The binder covers a mostly helical surface of a bacterial putative zinc-finger domain-containing protein, where hydrophobic side chains lie among glutamates, lysines and arginines. Every statement about binding here rests on computed structures and outcomes, rather than experimental data.

Target: MFICKDLVENMMDYIDNELDMKTLEELEKHTSECPECRAFVDTYKRMLELTGKLKDRSFVTPEIRERLKALLKSKIKPC

Starting antibody Fv: VH: QVQLVQSGAEVKKPGASVKVSCKAFGYTFTNYAIHWVRQAPGQGLEWVGWIIPKNGETNYAQKFQGRVTMTRDTSISTAYMELSRLRSDDTAVYYCAREKGFFTPGGIWGQGTMVTVSS VL: DIQMTQSPSSVSASVGDRVTIACRASESVYSGLNWYQQRPGKAPQLLIYAASRLQSGVPSRFSGSGSGTDFTLTINSLQPEDFATYYCQQSLSYPLTFGGGTKLEIK

Predicted starting complex, target first:
Amino acid sequence: MFICKDLVENMMDYIDNELDMKTLEELEKHTSECPECRAFVDTYKRMLELTGKLKDRSFVTPEIRERLKALLKSKIKPC
Amino acid sequence: QVQLVQSGAEVKKPGASVKVSCKAFGYTFTNYAIHWVRQAPGQGLEWVGWIIPKNGETNYAQKFQGRVTMTRDTSISTAYMELSRLRSDDTAVYYCAREKGFFTPGGIWGQGTMVTVSS
Amino acid sequence: DIQMTQSPSSVSASVGDRVTIACRASESVYSGLNWYQQRPGKAPQLLIYAASRLQSGVPSRFSGSGSGTDFTLTINSLQPEDFATYYCQQSLSYPLTFGGGTKLEIK
């Protein structure tokens, strides 16, 4: 069963190419059915775009990733 | 079966507007975003924008901002795209497509609507 | 905007051949890359999503690979119905963008 609060972790696994097929399909379905989750996904995409443009990715430390993850979770409401 | 059925071909003069409809069948209309994509004759595909039927929120490619309006009527499961101030380079087949979901805009496609803009 | 470059723009091949089509993004799109097939006079149809995953009903002779900026669509043992135009498309960044297409023609 897939719920909104797992969204941040699954988006991180997507960027790492770690999602299994079933989880990816559930994520896609959930974000299509939930406008607030879709808005979060669009914000996350923008973060990925900006991160991908950074020349030196050492600025995206594990600490920074955890702080971003916590911030994004605080903006997600249960669907 | 899941299906998107679009309105018929349109012939317009420059400066006019066109409104294309896209009626959904076989699924809960409000559960999936609708994208609009166009294709000029002999050319590739170009994304125009999307609409979220549940709340009416839209996102348009900057190229069309100010000329395109996407709406929907959830009571008849229909999405609309209106393009104003038409010019000859707007001649294209306009497709609606239902999102499969996450990062996948073209899960199911309508049959396309040819819009011809000629003087 | 993220530009998508497909190569080749056209390819001639025979039934039974193996064909590969390349798609390159100007910036990383991670795994947010889709492939569509468009037969003449028809709407596009989804073929591959998330870079490598087959859409339901798509024959297993189709496969997708790659991540980041470099992607490949492979068609093993071409069939007559595979002669079409193929488009890649990125979904990471707005506006969503398509490659210029690869027309696959019978030799």

Residues are numbered sequentially along each chain, not by an antibody scheme. Each candidate is built on the best design so far, the incumbent, and compared with it.

## Candidate 1

The computed interface for heavy-chain F103W with light-chain S91D is likely worse than the starting design's. Heavy-chain Phe103 rests against the target's Met11, Tyr14, Val41 and Lys45, while the backbone of light-chain Ser91 hydrogen-bonds to that same lysine. The variant cannot be placed reliably, so its contacts offer no explanation.

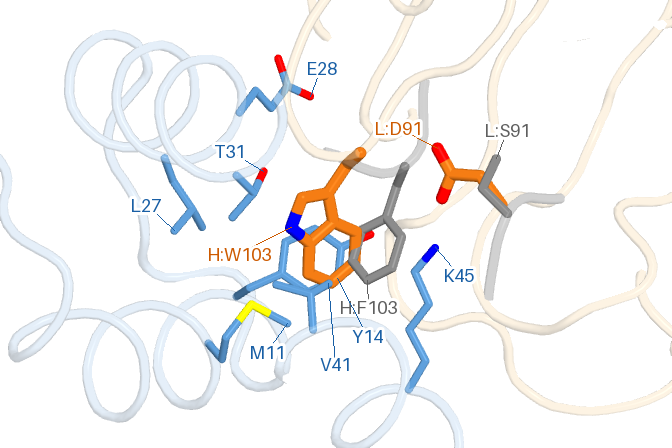
Heavy-chain F103W and light-chain S91D are overlaid on the earlier pose, with old side chains gray, new ones orange, and target residues including Tyr14 and Lys45 blue. Throughout, dashed lines are the polar contacts of just the one model drawn; some don't hold up in repeat predictions, and the text doesn't count them.

## Candidate 2

The heavy-chain N55Y and F102L variant is predicted to bind worse. In the incumbent, Asn55 grazes target Pro35 and Phe102 leans on target Val41. With no dependable structure for the variant, neither substitution can be singled out.

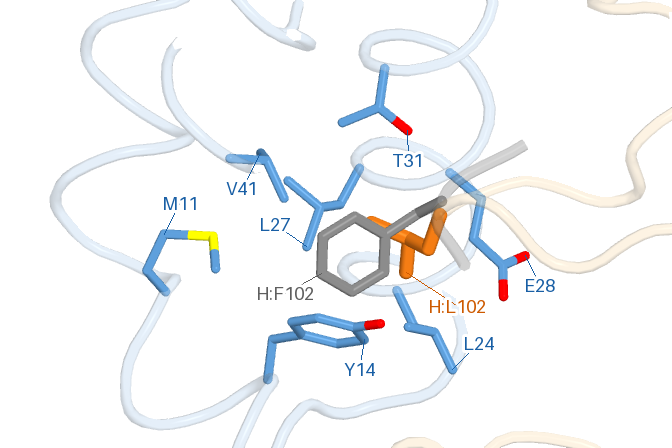
Heavy-chain F102L appears with target Glu28, Thr31 and Val41.

## Candidate 3

Per the model, light-chain R53T probably lowers affinity. Arg53, in CDR-L2, hydrogen-bonds to the backbone of target Leu19 and lies along Met21 and Leu24. Threonine may be too short to do the same, although the variant's pose is uncertain.

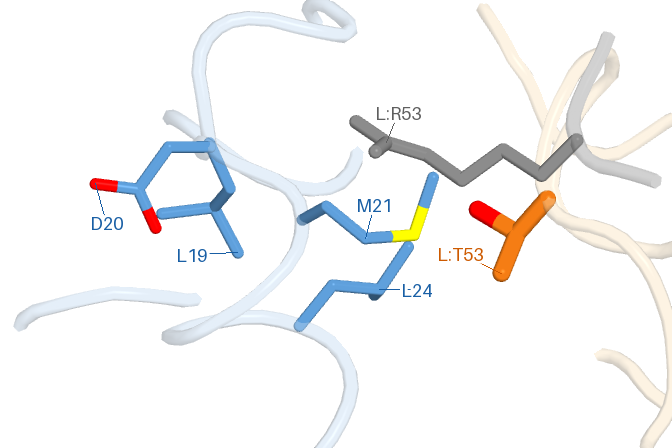
Light-chain R53T appears with target Leu19, Met21 and Leu24.

## Candidate 4

With heavy-chain F103L and light-chain G32F, the complex is predicted to hold more tightly, and both substitutions carry forward. In CDR-H3, Leu103 keeps target Met11 and Tyr14 but trades Val41 and Lys45 for Leu27 and Glu28. In CDR-L1, Gly32 offers only a backbone hydrogen bond to target Tyr14, whereas Phe32 spreads across Met11, Tyr14, Ile15, Lys45 and Leu48. Covering this largely hydrophobic patch plausibly helps, but the two substitutions cannot be separated.

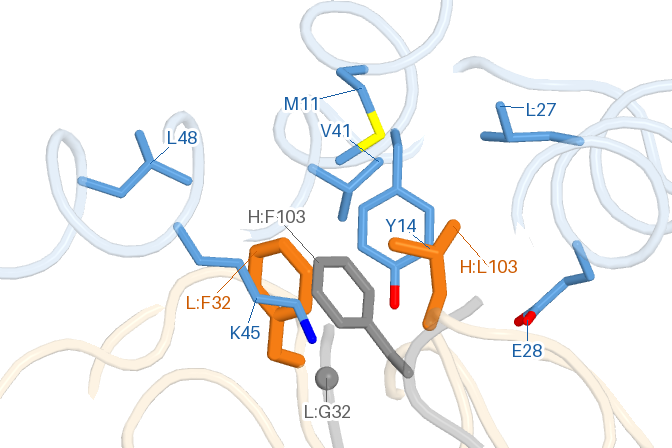
Heavy-chain F103L and light-chain G32F are shown with target Met11, Tyr14, Leu27 and Leu48.

## Candidate 5

The computed interface for light-chain L96Y is likely far better, making this the new incumbent. Leu96, in CDR-L3, has no consistent target contact, while Tyr96 hydrogen-bonds to target Lys45. The longer, hydroxyl-tipped side chain seems to bridge a gap that leucine cannot. Light-chain Leu92 and Tyr94 also pick up contacts with target Arg46.

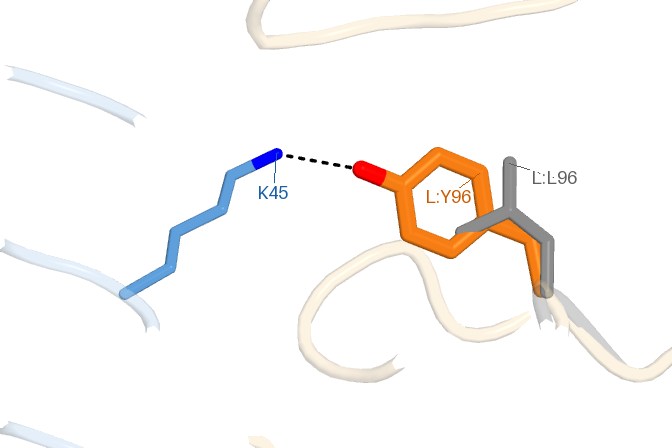
Light-chain L96Y is shown with target Lys45.

## Candidate 6

Here's the deal with heavy-chain F102I plus light-chain Y30S: predicted binding is worse. Ile102 keeps the target's Arg38 and Val41 but loses Thr31 and Asp42. Tyr30 covers target Ile15 and Leu48 and hydrogen-bonds to the target backbone, whereas serine only brushes Leu48. Either loss of coverage could matter.

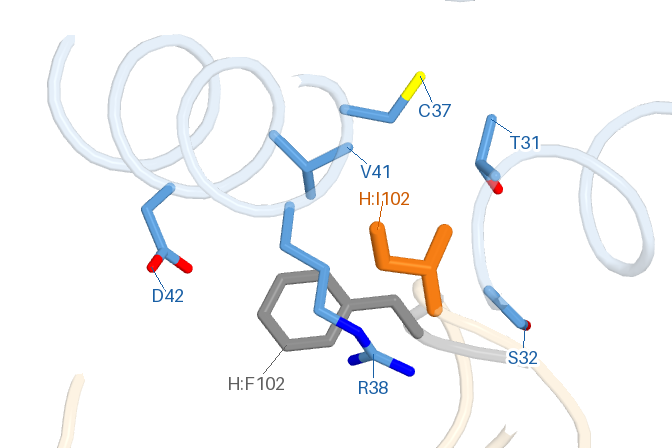
Heavy-chain F102I appears with target Thr31, Arg38, Val41 and Asp42.

## Candidate 7

The model suggests that heavy-chain L103Y with light-chain R53Y lowers affinity. Tyr103 exchanges target Met11 for Leu24 and loses a backbone hydrogen bond to Glu28. Tyr53 preserves most of the arginine's contacts, though not its bond to target Asn17. New contacts form elsewhere, so the cause is unclear.

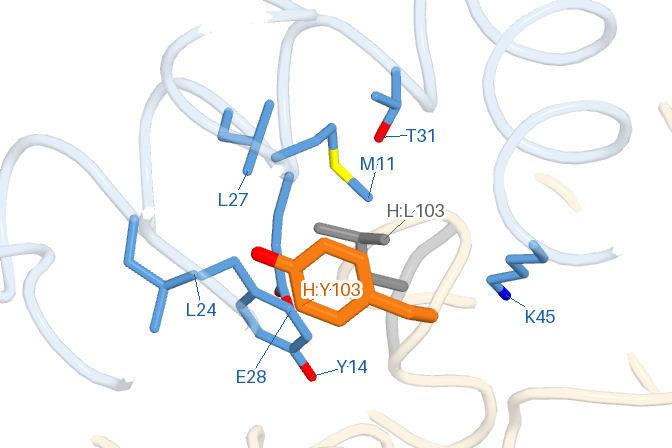
Heavy-chain L103Y appears with target Met11, Tyr14, Leu24 and Glu28.

## Candidate 8

The complex carrying heavy-chain N31S and light-chain F32Y is expected to be far less tight. Asn31 sits against target Glu33, which serine only skims. Tyr32 retains the phenylalanine's contacts except target Met11. A hydroxyl may be unwelcome in that greasy spot, but these modest changes do not clearly explain so large a drop.

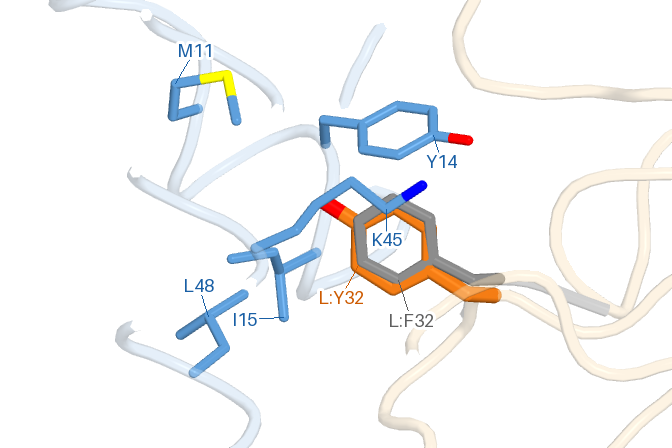
Light-chain F32Y is shown with target Met11, Tyr14, Ile15 and Leu48.

## Candidate 9

For heavy-chain L103K with light-chain S31P, the modelled interface is likely far worse. Leu103 nestles against target Met11, Tyr14 and Leu27, and Ser31 hydrogen-bonds to the backbone of target Ile15. Lysine would bring charge into a hydrophobic site, and proline lacks serine's hydrogen-bond donors. Both explanations are conjecture, since no trustworthy pose emerges.

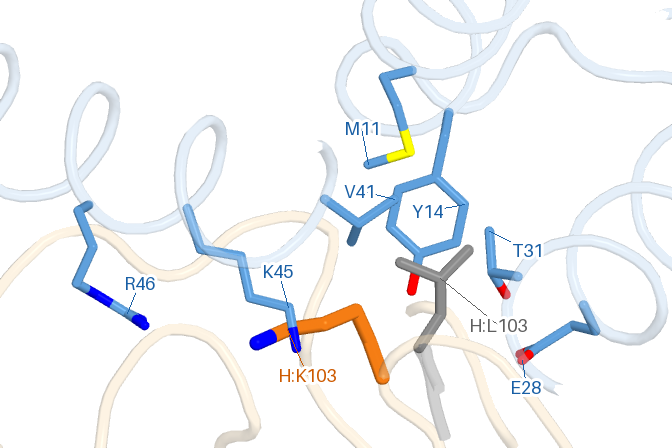
Heavy-chain L103K is overlaid on the earlier pose with target Met11, Tyr14 and Glu28.

## Candidate 10

The variant with heavy-chain F102L alone is predicted to bind worse. Leucine still meets target Thr31, Arg38 and Val41 but no longer reaches Asp42. This single substitution suggests that hydrophobicity is not enough here, and that the breadth of the ring matters.

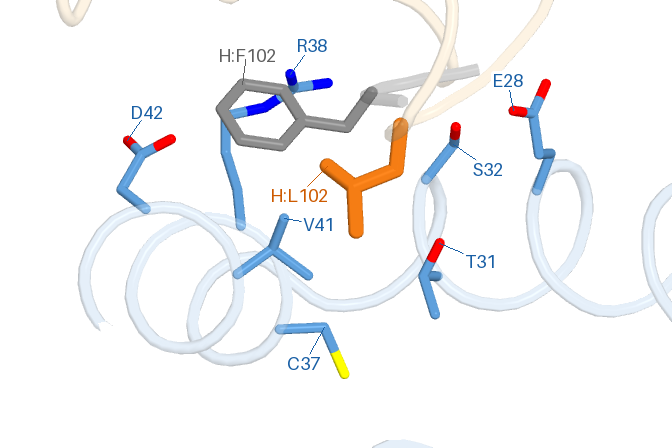
Heavy-chain F102L is shown with target Thr31, Arg38, Val41 and Asp42.

## Candidate 11

Per the model, heavy-chain Y32Q with light-chain S31E probably cuts affinity sharply. Gln32 touches target Ser32 as the tyrosine does, while Glu31 swaps a bond to the backbone of target Ile15 for one from its own backbone to Tyr14. Contacts with target Glu33 and Arg46 are lost elsewhere, though nothing obviously accounts for the size of the decline.

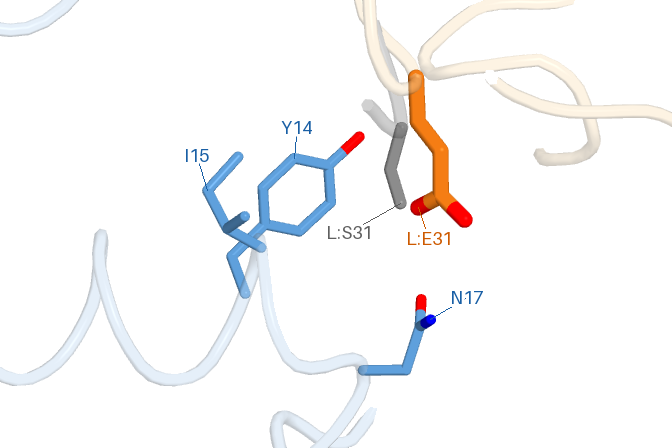
Light-chain S31E appears with target Tyr14, Ile15 and Asn17.

## Candidate 12

The complex with heavy-chain I52Y and K54N is predicted to be tighter, and both CDR-H2 substitutions are kept. Ile52 contacts only target Arg38. Tyrosine keeps that contact, adds Pro35 and hydrogen-bonds to the backbone of target Ser32. Heavy-chain position 54 stays at the fringe with either residue. The tyrosine's ring and hydroxyl suggest an explanation, but its effect is not isolated.

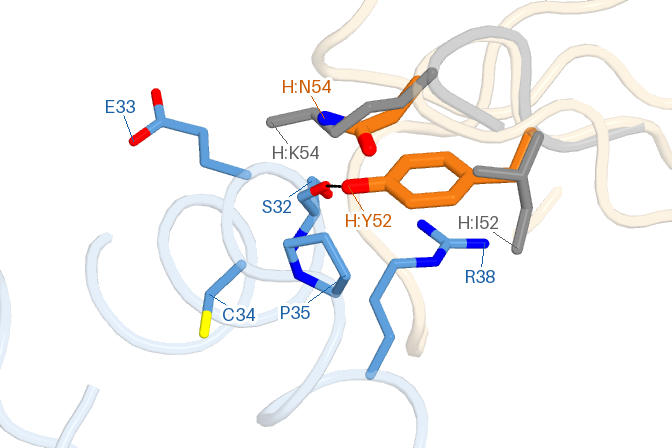
Heavy-chain I52Y and K54N are shown with target Ser32, Pro35 and Arg38.

## Candidate 13

The computed interface for light-chain F32Q and Y49S is likely far worse than the incumbent's. Phe32 covers the patch around target Tyr14, and framework Tyr49 rests on target Leu24. Neither polar replacement keeps a stable contact, and backbone bonds from CDR-H3 to target Glu28 also disappear. Removing both rings may loosen the wider interface.

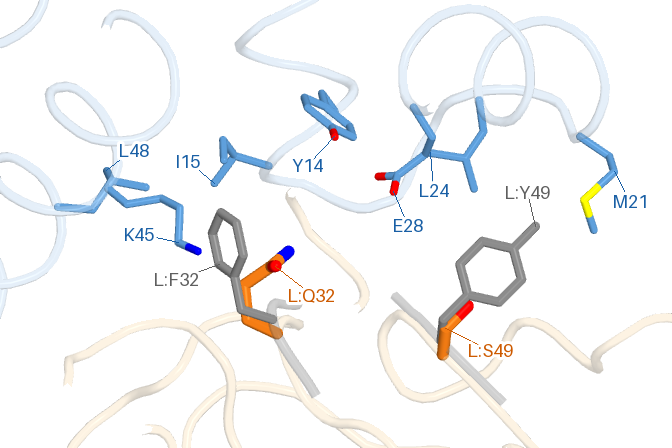
Light-chain F32Q and Y49S appear with target Tyr14, Ile15, Leu24 and Leu48.

## Candidate 14

The light-chain R53S and L92K variant is expected to bind far worse. Ser53 loses the bond to target Leu19 and hardly reaches Met21 or Leu24. Leu92 lies against target Lys45, Leu48 and Glu49 and makes a backbone bond to Arg46, while lysine keeps only Glu49. New polar contacts with target Glu25 apparently cannot compensate.

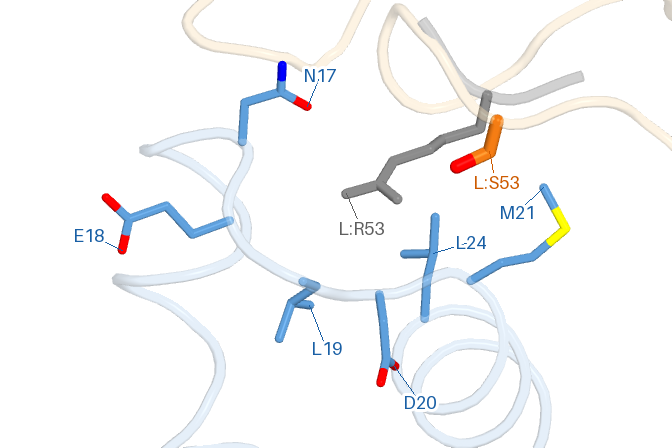
Light-chain R53S is shown with target Leu19, Met21 and Leu24.

## Candidate 15

According to the model, heavy-chain F102V with light-chain Y30D probably lowers affinity greatly. Val102 no longer presses against target Asp42 or Lys45, although its backbone bonds to the latter. Asp30 gives up the tyrosine's hold on target Ile15 and Leu48 for a salt bridge with Arg57. The new polar links seem a poor exchange for two aromatic surfaces.

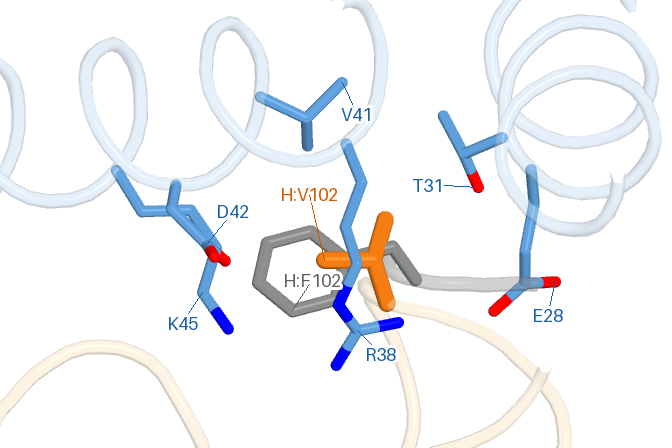
Heavy-chain F102V appears with target Arg38, Val41, Asp42 and Lys45.

## What the predictions favor

Candidate 12 is the best overall, with predicted binding far better than the start. It carries heavy-chain I52Y, K54N and F103L, plus light-chain G32F and L96Y.

Final design: VH: QVQLVQSGAEVKKPGASVKVSCKAFGYTFTNYAIHWVRQAPGQGLEWVGWIYPNNGETNYAQKFQGRVTMTRDTSISTAYMELSRLRSDDTAVYYCAREKGFLTPGGIWGQGTMVTVSS VL: DIQMTQSPSSVSASVGDRVTIACRASESVYSFLNWYQQRPGKAPQLLIYAASRLQSGVPSRFSGSGSGTDFTLTINSLQPEDFATYYCQQSLSYPYTFGGGTKLEIK

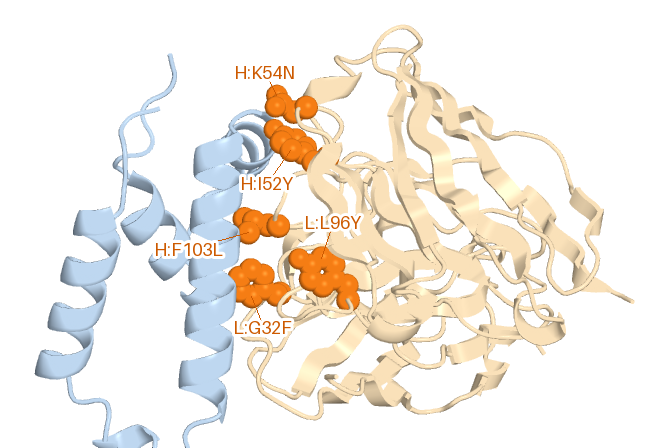
The final complex shows the target in pale blue and the binder in pale orange, with side chains that differ from the start as orange spheres.

The predictions favor hydrophobic cover for the target's Met11, Tyr14, Ile15 and Leu48, supplied by light-chain Phe32, Tyr30 and Leu92 and heavy-chain Leu103. Evidence for these choices comes from paired substitutions, as it does for heavy-chain Tyr52 beside target Pro35.

Single substitutions make a firmer case for a broad ring at heavy-chain Phe102, a long hydrogen-bonding side chain at light-chain Arg53, and light-chain Tyr96 reaching target Lys45. Around these, the modelled interface retains heavy-chain Glu99's salt bridge with target Arg38 and CDR-H3's hydrogen bonds to target Glu28.

The changes to avoid are shrinking the contacting rings, shortening light-chain Arg53, and putting polar or charged groups on the hydrophobic patch. Extra bulk is no guarantee either, since candidates with tryptophan or tyrosine at heavy-chain 103 are predicted to bind worse. On this surface, the model favors new hydrogen bonds that leave the existing packing intact.